# A nanobody against a MafI family immunity protein

The target is a MafI family immunity protein from Gammaproteobacteria.

Target sequence: MATVAGTKLKSLGETFNDRVSAEELNYALSYIDFGEEPLALEMLCDHICEHEIIITKNEYESICKLNSSLNNPLDKNVINHLKSLISS

Starting nanobody, numbered sequentially along the chain: QVQLQESGGGLVQPGGSLRLSCAASGFTFSIAYMYWVRQAPEKGLEWVSTIRWRTGKIYYKDSVKGRFTVSRDNAKNTLYLQMNSLKPEDAAQYYCAADTPENLGLLAYRGQGTQVTVSS

The two are predicted to dock like this:
Amino acid sequence: MATVAGTKLKSLGETFNDRVSAEELNYALSYIDFGEEPLALEMLCDHICEHEIIITKNEYESICKLNSSLNNPLDKNVINHLKSLISS
Amino acid sequence: QVQLQESGGGLVQPGGSLRLSCAASGFTFSIAYMYWVRQAPEKGLEWVSTIRWRTGKIYYKDSVKGRFTVSRDNAKNTLYLQMNSLKPEDAAQYYCAADTPENLGLLAYRGQGTQVTVSS
Repeated sequence: MATVAGTKLKSLGETFNDRVSAEELNYALSYIDFGEEPLALEMLCDHICEHEIIITKNEYESICKLNSSLNNPLDKNVINHLKSLISS
Repeated sequence: QVQLQESGGGLVQPGGSLRLSCAASGFTFSIAYMYWVRQAPEKGLEWVSTIRWRTGKIYYKDSVKGRFTVSRDNAKNTLYLQMNSLKPEDAAQYYCAADTPENLGLLAYRGQGTQVTVSS
């Protein structure tokens, strides 16, 4: 059964289809089906940071909202790194 | 042929510690992820911790953060789970698992498990 957070995270993840490899994106999102939405978010964000993927301000804000709703799984360093990846 | 062998389980009192090992062999390709899952009697599998092999980033389930520590020994292809401050709810059969870049599917390779029992 899909959760609200899991559904939003899948939708967010799909916006990265042309920036994140399909294999890594699908692997991270697969944790949602096992009830591990916080892990799925962490893995997606770590991949974004590792590859310096440029994100939009709206994407950053969506990540922050999901992070809060999932009890803040992201480290402060990851959040700061993501902020630095927002397009100018 | 990939093989994973867990060891180090046993009986411990609440508040005690155990260190689990997972010896990996048979990999002709790189490892993408290794992870620990556990299963208590009449319960489903529960994810505990994952390591992203390339970067060494370690992820923990919230309920074990601060108590469990994953580490690895690349020379021995061995993954460790140091479990401190053990609680009765940690009692379970613990499994080590691995995924490769060619087979990115959760629990593609899994060992036979090692039993952790927590009782006074």

All structures and binding outcomes here are computed predictions, not measurements.

## CDR2 and the neighbouring side chains

What does R54K+K57G do to the starting design? Predicted affinity falls sharply. Binder Arg54 and Lys57 form salt bridges with target Glu50 and Asp46, respectively. The variant cannot be placed reliably, but glycine has no side chain to make a bridge, and the shorter lysine may replace arginine poorly. The starting design remains the template, the best design so far, which changes only when a step improves on it.

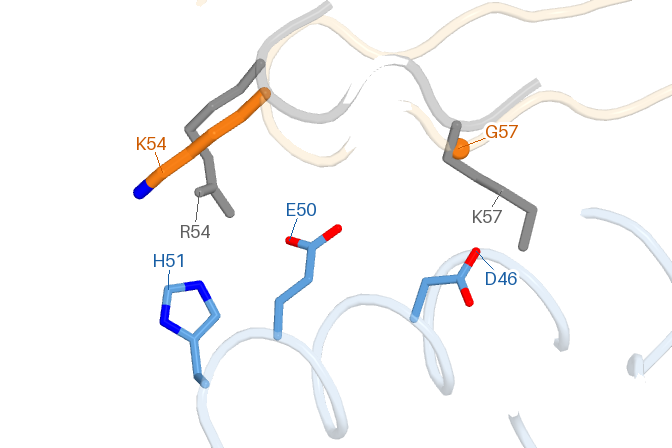
R54K+K57G laid onto the template's pose near target Asp46, Glu50 and His51, with old side chains gray, new ones orange and target residues blue. Only one of the repeated predictions is pictured each time, with dashes for its possible hydrogen bonds; the description keeps to bonds found in a majority of the models.

How does Y33K+D99S fare? It is predicted to be harmful. Binder Tyr33 hydrogen-bonds to target Glu24 and rests against target Tyr27, which binder Asp99 only grazes. The new contacts are uncertain. Lysine could in principle pair with the glutamate, but it lacks a flat ring to set against the tyrosine.

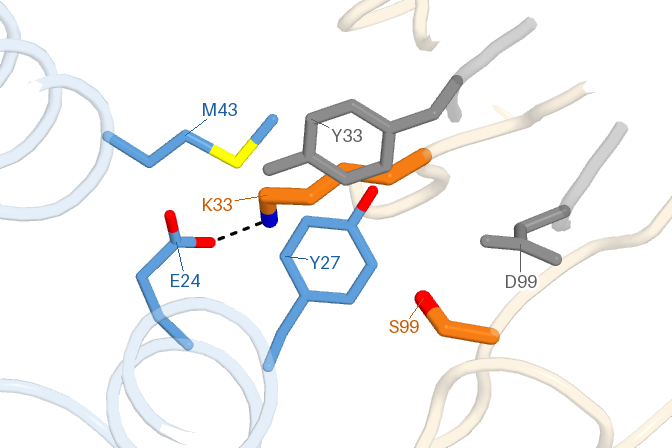
Y33K+D99S beside target Glu24, Tyr27 and Met43.

What follows from Y59K+L104W? The variant is expected to be a much weaker binder. Binder Tyr59 lies across target Leu39, Glu42 and Met43 and hydrogen-bonds to Asp46, while binder Leu104 meets target Glu23 and Tyr27. No dependable complex emerges, so the lost ring, the bulky tryptophan or both could be responsible.

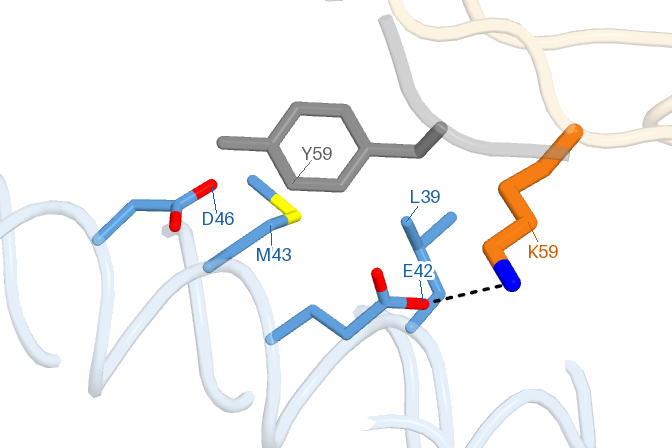
Y59K beside target Leu39, Glu42, Met43 and Asp46.

And Y35V+T50D? Predicted affinity drops steeply. Binder Tyr35 only brushes target Tyr27, whereas binder Thr50 sits against target Met43. The variant's placement is unresolved, but a charged aspartate beside methionine would plausibly be costly, since it must shed water without gaining a partner.

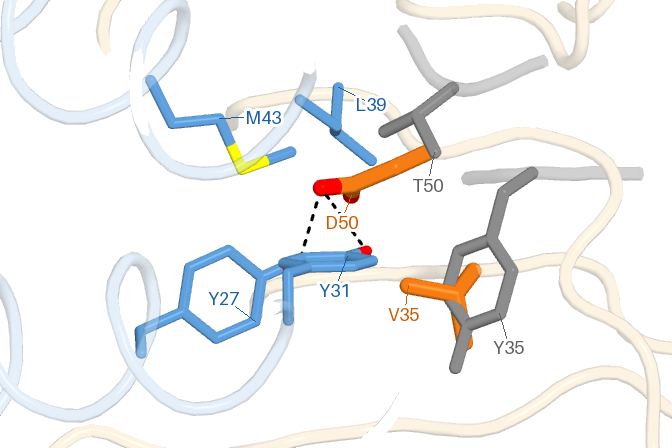
Y35V+T50D with target Tyr27, Tyr31, Leu39 and Met43.

## The rim and the centre

What comes of T28Y+D99S? Predicted affinity rises greatly, and both mutations enter the template. Binder position 28 in CDR1 makes no lasting target contact with either side chain, and Ser99 in CDR3 grazes target Tyr27 just as aspartate does. Elsewhere, binder Lys57 settles against target Asp46. These contacts do little to explain so large a gain. Since D99S also appears in the second step, Y33K now looks the likelier cause of that loss.

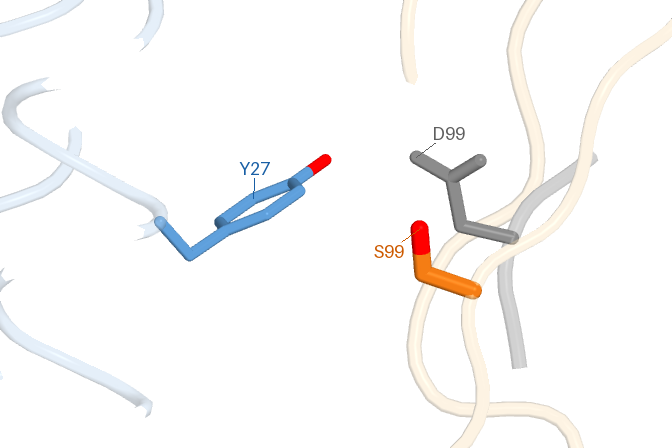
D99S next to target Tyr27.

How does the new template respond to R52N+Y59F? The pair is predicted to be very harmful. Binder Arg52 forms salt bridges with target Glu24 and Glu50 and hydrogen-bonds to the backbone of Met43. The variant has no trustworthy pose, but short, neutral asparagine cannot make those bridges, and phenylalanine lacks the hydroxyl that binder Tyr59 offers target Asp46.

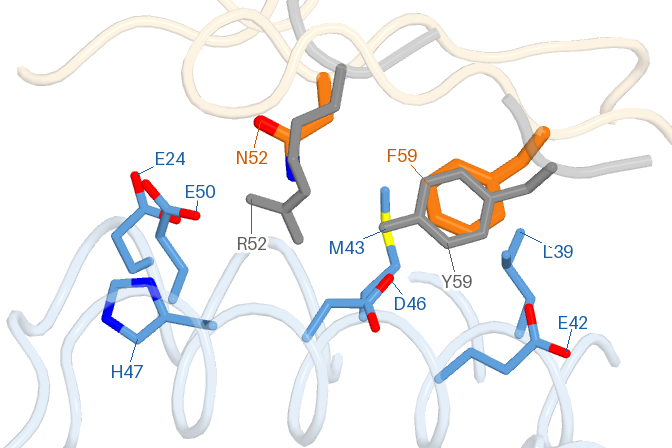
R52N+Y59F among target residues including Glu24, Met43, Asp46 and Glu50.

What about W53L+P101E? This is predicted to be helpful, and both mutations are carried forward. Neither binder position holds a steady contact with the target, before or after. However, binder Arg54 gains a hydrogen bond to target His51, and binder Thr55 comes to rest on target Glu50. The benefit may be indirect, through a small adjustment of CDR2.

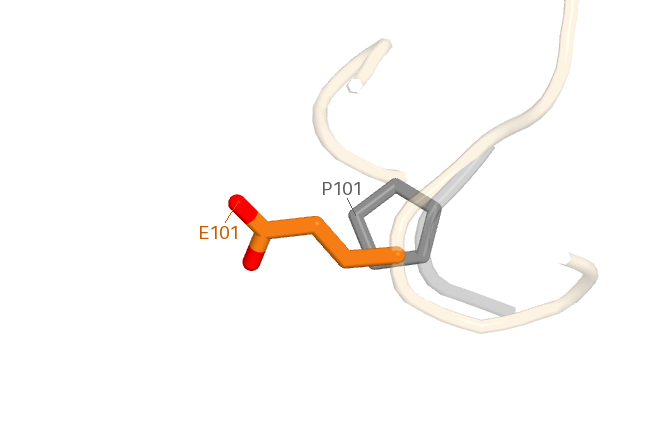
P101E, with no target residue near enough to draw.

Where does M34E+S99D lead? It gives what is expected to be a far weaker binder. Binder Asp99 now lies against target Tyr27 and hydrogen-bonds to it, while position 34 still makes no steady contact. Binder Arg52 trades its bond to the target's Met43 backbone for one to His47. Binder Tyr33 loses its bond to target Glu24, and binder Arg54 its close fit against target Glu50. Position 34 usually points into a nanobody's core, so a charge there may disturb the loops.

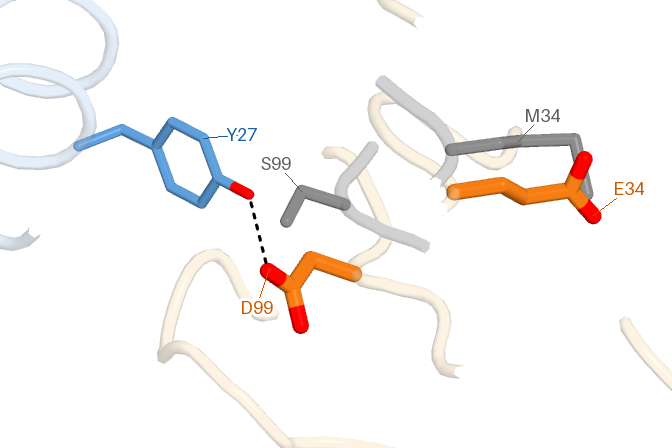
M34E+S99D shown with target Tyr27.

## The acidic and aromatic patches

What is the effect of Y59E+L106D? Predicted affinity falls a long way. Binder Leu106 nestles among target Tyr27, Ser30, Tyr31 and Phe34, and binder Tyr59 covers a patch that includes target Glu42 and Asp46. The variant finds no convincing position. Probably a carboxylate suits neither the aromatic surface nor the already acidic one.

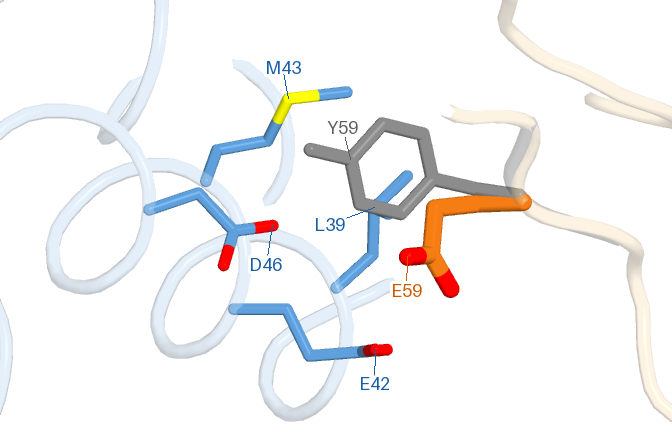
Y59E laid onto the template's pose, with target Leu39, Glu42, Met43 and Asp46.

How does Y33W+R54S compare with the template? It is predicted to be strongly harmful. The template links binder Tyr33 to target Glu24 and Tyr27, and binder Arg54 to target Glu50 and His51. The new arrangement is uncertain, though tryptophan lacks the tyrosine hydroxyl, and serine has neither the reach nor the charge of arginine.

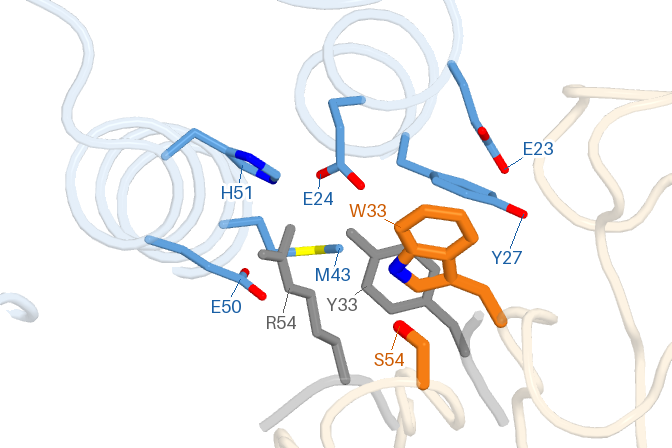
Y33W+R54S with target residues including Glu24, Tyr27, Glu50 and His51.

What happens with R52G+L104S? Much weaker binding is expected. Binder Gly52 keeps none of the arginine's contacts, and binder Thr50 and Arg54 lose their close fit against target Met43 and Glu50. Binder Ser104 still meets target Glu23, exchanges Glu24 for Tyr27 and hydrogen-bonds to Asn26. These new contacts apparently cannot offset what is lost.

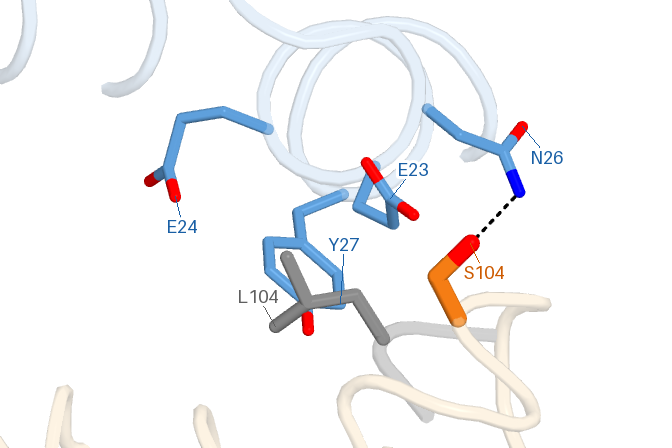
L104S near target Glu23, Glu24, Asn26 and Tyr27.

And with R52N+T55S? Predicted affinity falls heavily. Binder Asn52 has no stable hold on the target, and Ser55 only skims target Glu50, where threonine fits closely. Binder Thr50, Arg54 and Lys57 also lose close contacts. Together with the previous step, this suggests that Arg52 helps seat the rest of CDR2.

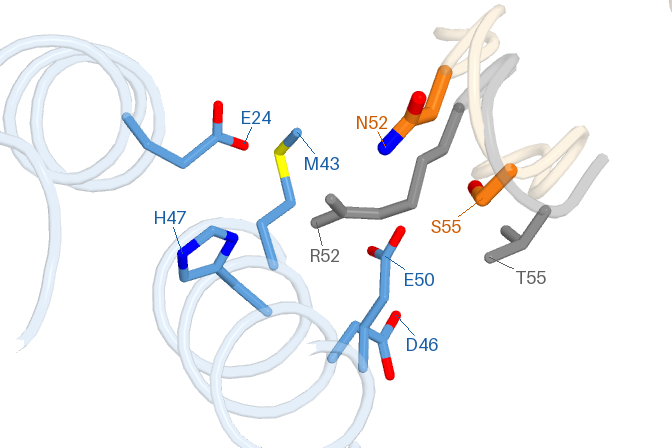
R52N+T55S with target Glu24, Met43, Asp46, His47 and Glu50.

What does Y35F+R54D bring? The variant is expected to be a weaker binder. Binder Phe35 touches target Tyr27 and Tyr31 as lightly as tyrosine does. Binder Asp54, however, puts a negative charge near target Glu50 in place of a salt bridge, so repulsion is a likely contributor. The hydrogen bonds from binder Tyr33 to target Glu24 and from binder Arg52 to the target's Met43 backbone also disappear.

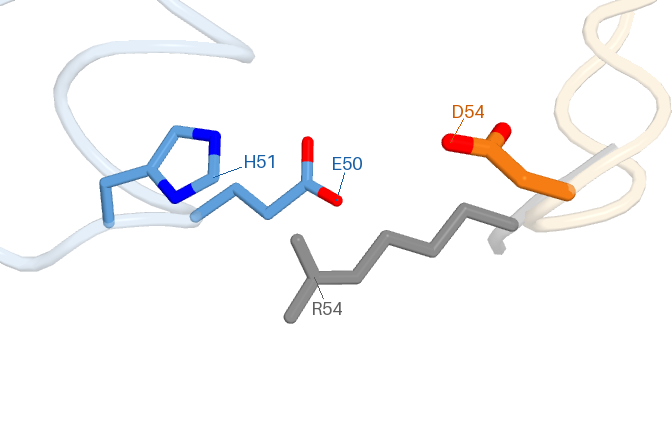
R54D beside target Glu50 and His51.

How does R52Y+Y59E turn out? It is predicted to be highly harmful. The mutations remove binder Arg52's salt bridges and the ring that binder Tyr59 lays across target Leu39, Glu42, Met43 and Asp46. No reliable pose results, plausibly because CDR2 becomes more negative while facing an acidic surface.

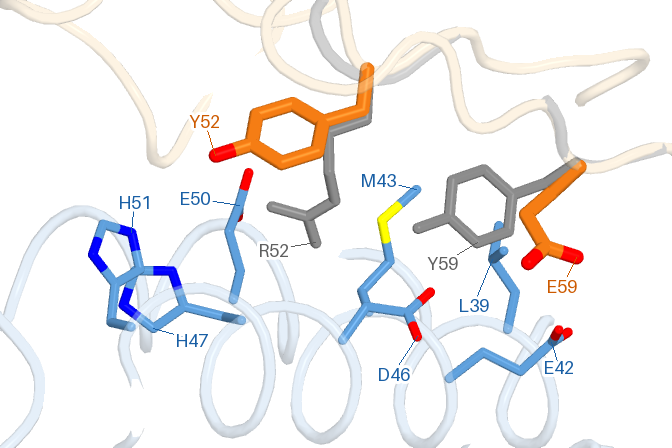
R52Y+Y59E laid onto the template's pose, near target residues including Glu42, Met43, Asp46 and Glu50.

## Around target Tyr27 and Met43

What does Y35M+G105S do? Predicted affinity rises, and the pair joins the template. Binder Met35 keeps the same faint contact with target Tyr27 and Tyr31, while binder Ser105 just reaches target Tyr27, which glycine does not. Such small changes leave the gain largely unexplained, although serine might make CDR3 less flexible.

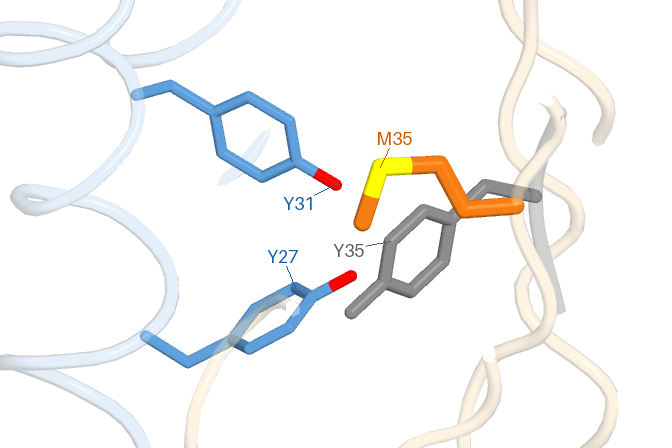
Y35M beside target Tyr27 and Tyr31.

What results from Y33N+L106G? A far weaker binder is expected. Binder Asn33 stays against target Tyr27 but loses the hydrogen bond to Glu24. Binder Gly106 retains only a glancing contact with target Tyr27, giving up Ser30, Tyr31 and Phe34. Binder Met35 moves against target Tyr31, which seems too little to compensate.

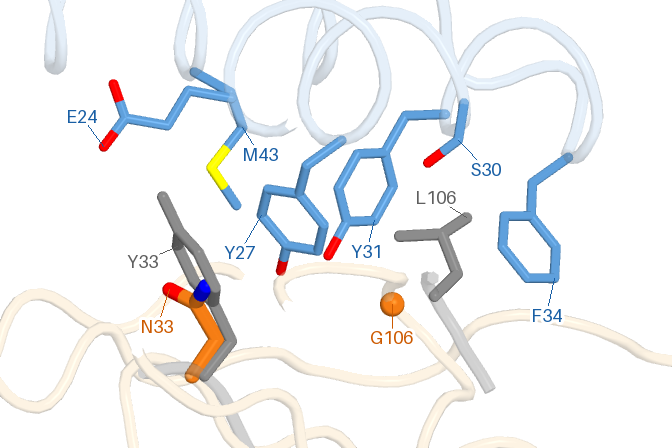
Y33N+L106G with target residues including Glu24, Tyr27, Ser30, Tyr31 and Phe34.

How about A32E+M35Y? This step is predicted to be very harmful. Binder position 32 has no persistent target contact either way, and the restored Tyr35 brushes target Tyr27 and Tyr31 as methionine does. Binder Lys57 and Leu104 lose their snug contacts with target Asp46 and Glu24. Extra negative charge or the loss of Met35 may matter, but the contacts do not settle it.

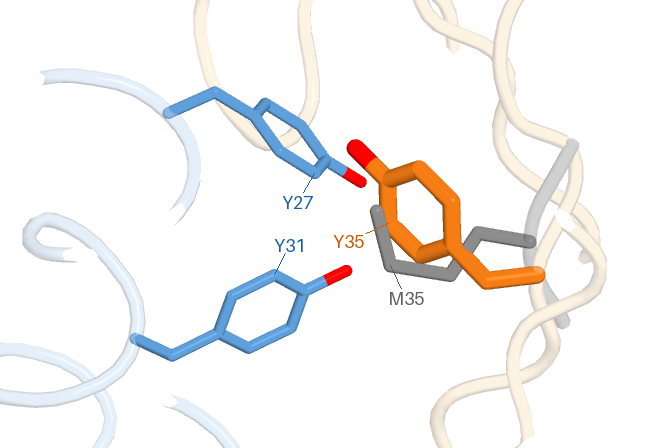
M35Y next to target Tyr27 and Tyr31.

Where does Y33P+L104N take the design? Predicted affinity falls markedly. Binder Pro33 still meets target Tyr27 but cannot hydrogen-bond to Glu24. Binder Asn104 leaves target Glu23 and Glu24 and scarcely reaches Asn26. Binder Arg52 also loses its bridge to target Glu50, and binder Glu101 approaches the like-charged target Glu23, suggesting a wider shift of the interface.

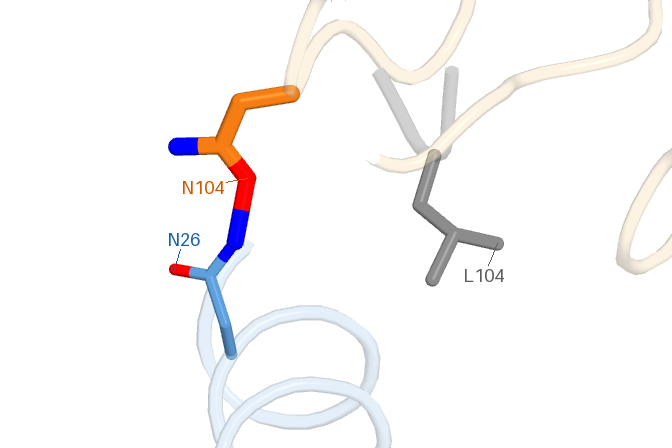
L104N near target Asn26, with the old binder laid onto the new pose.

What comes of R52T+Y59I? The variant is expected to bind much more weakly. Binder Thr52 merely grazes target Met43, whereas arginine forms a salt bridge with Glu50. Binder Ile59 keeps target Leu39 and Glu42 but loses Met43 and Asp46, hydrogen bond included. Both replacements appear too short for these sites.

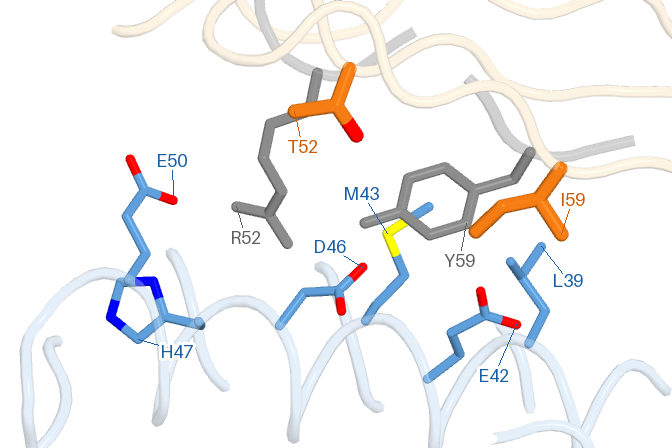
R52T+Y59I with target residues including Leu39, Glu42, Met43, Asp46 and Glu50.

## The whole interface

The best design carries T28Y+Y35M+W53L+D99S+P101E+G105S. It is expected to be a much stronger binder than the starting nanobody, and its interface is modelled with confidence.

Final sequence: QVQLQESGGGLVQPGGSLRLSCAASGFYFSIAYMMWVRQAPEKGLEWVSTIRLRTGKIYYKDSVKGRFTVSRDNAKNTLYLQMNSLKPEDAAQYYCAASTEENLSLLAYRGQGTQVTVSS

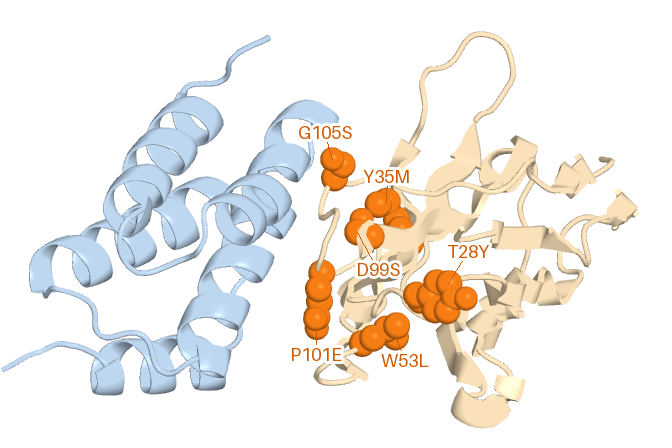
The final complex, with the target pale blue, the binder pale orange and side chains that differ from the start as orange spheres.

The predictions favor long, positive side chains facing the target's acids. Binder Arg52 and Arg54 pair with target Glu50, binder Lys57 with target Asp46, and binder Lys61 with target Glu36. They also favor tyrosines at binder positions 33 and 59, where the rings cover target Tyr27 and the Leu39 and Met43 patch, and hydrogen bonds reach target Glu24 and Asp46.

Among the other contacts, the predictions favor leucine at binder position 106, against target Tyr27, Tyr31 and Phe34, and at 104, beside target Glu23 and Glu24. Small, neutral binder Thr50 fits against target Met43. Framework Trp47 covers target Tyr31, Glu36 and Leu39, though neither it nor Lys61 is tested by mutation.

The predicted gains all come from positions with little or no direct contact, although mutations there can also do harm. Because every step changes two residues, individual contributions remain inferences. On that footing, the predictions favor keeping the main contacts and varying their surroundings, while avoiding shortened basic side chains in CDR2, the loss of either contact tyrosine, and new negative charges beside the target's acids, against its hydrophobic patches or in the nanobody's core.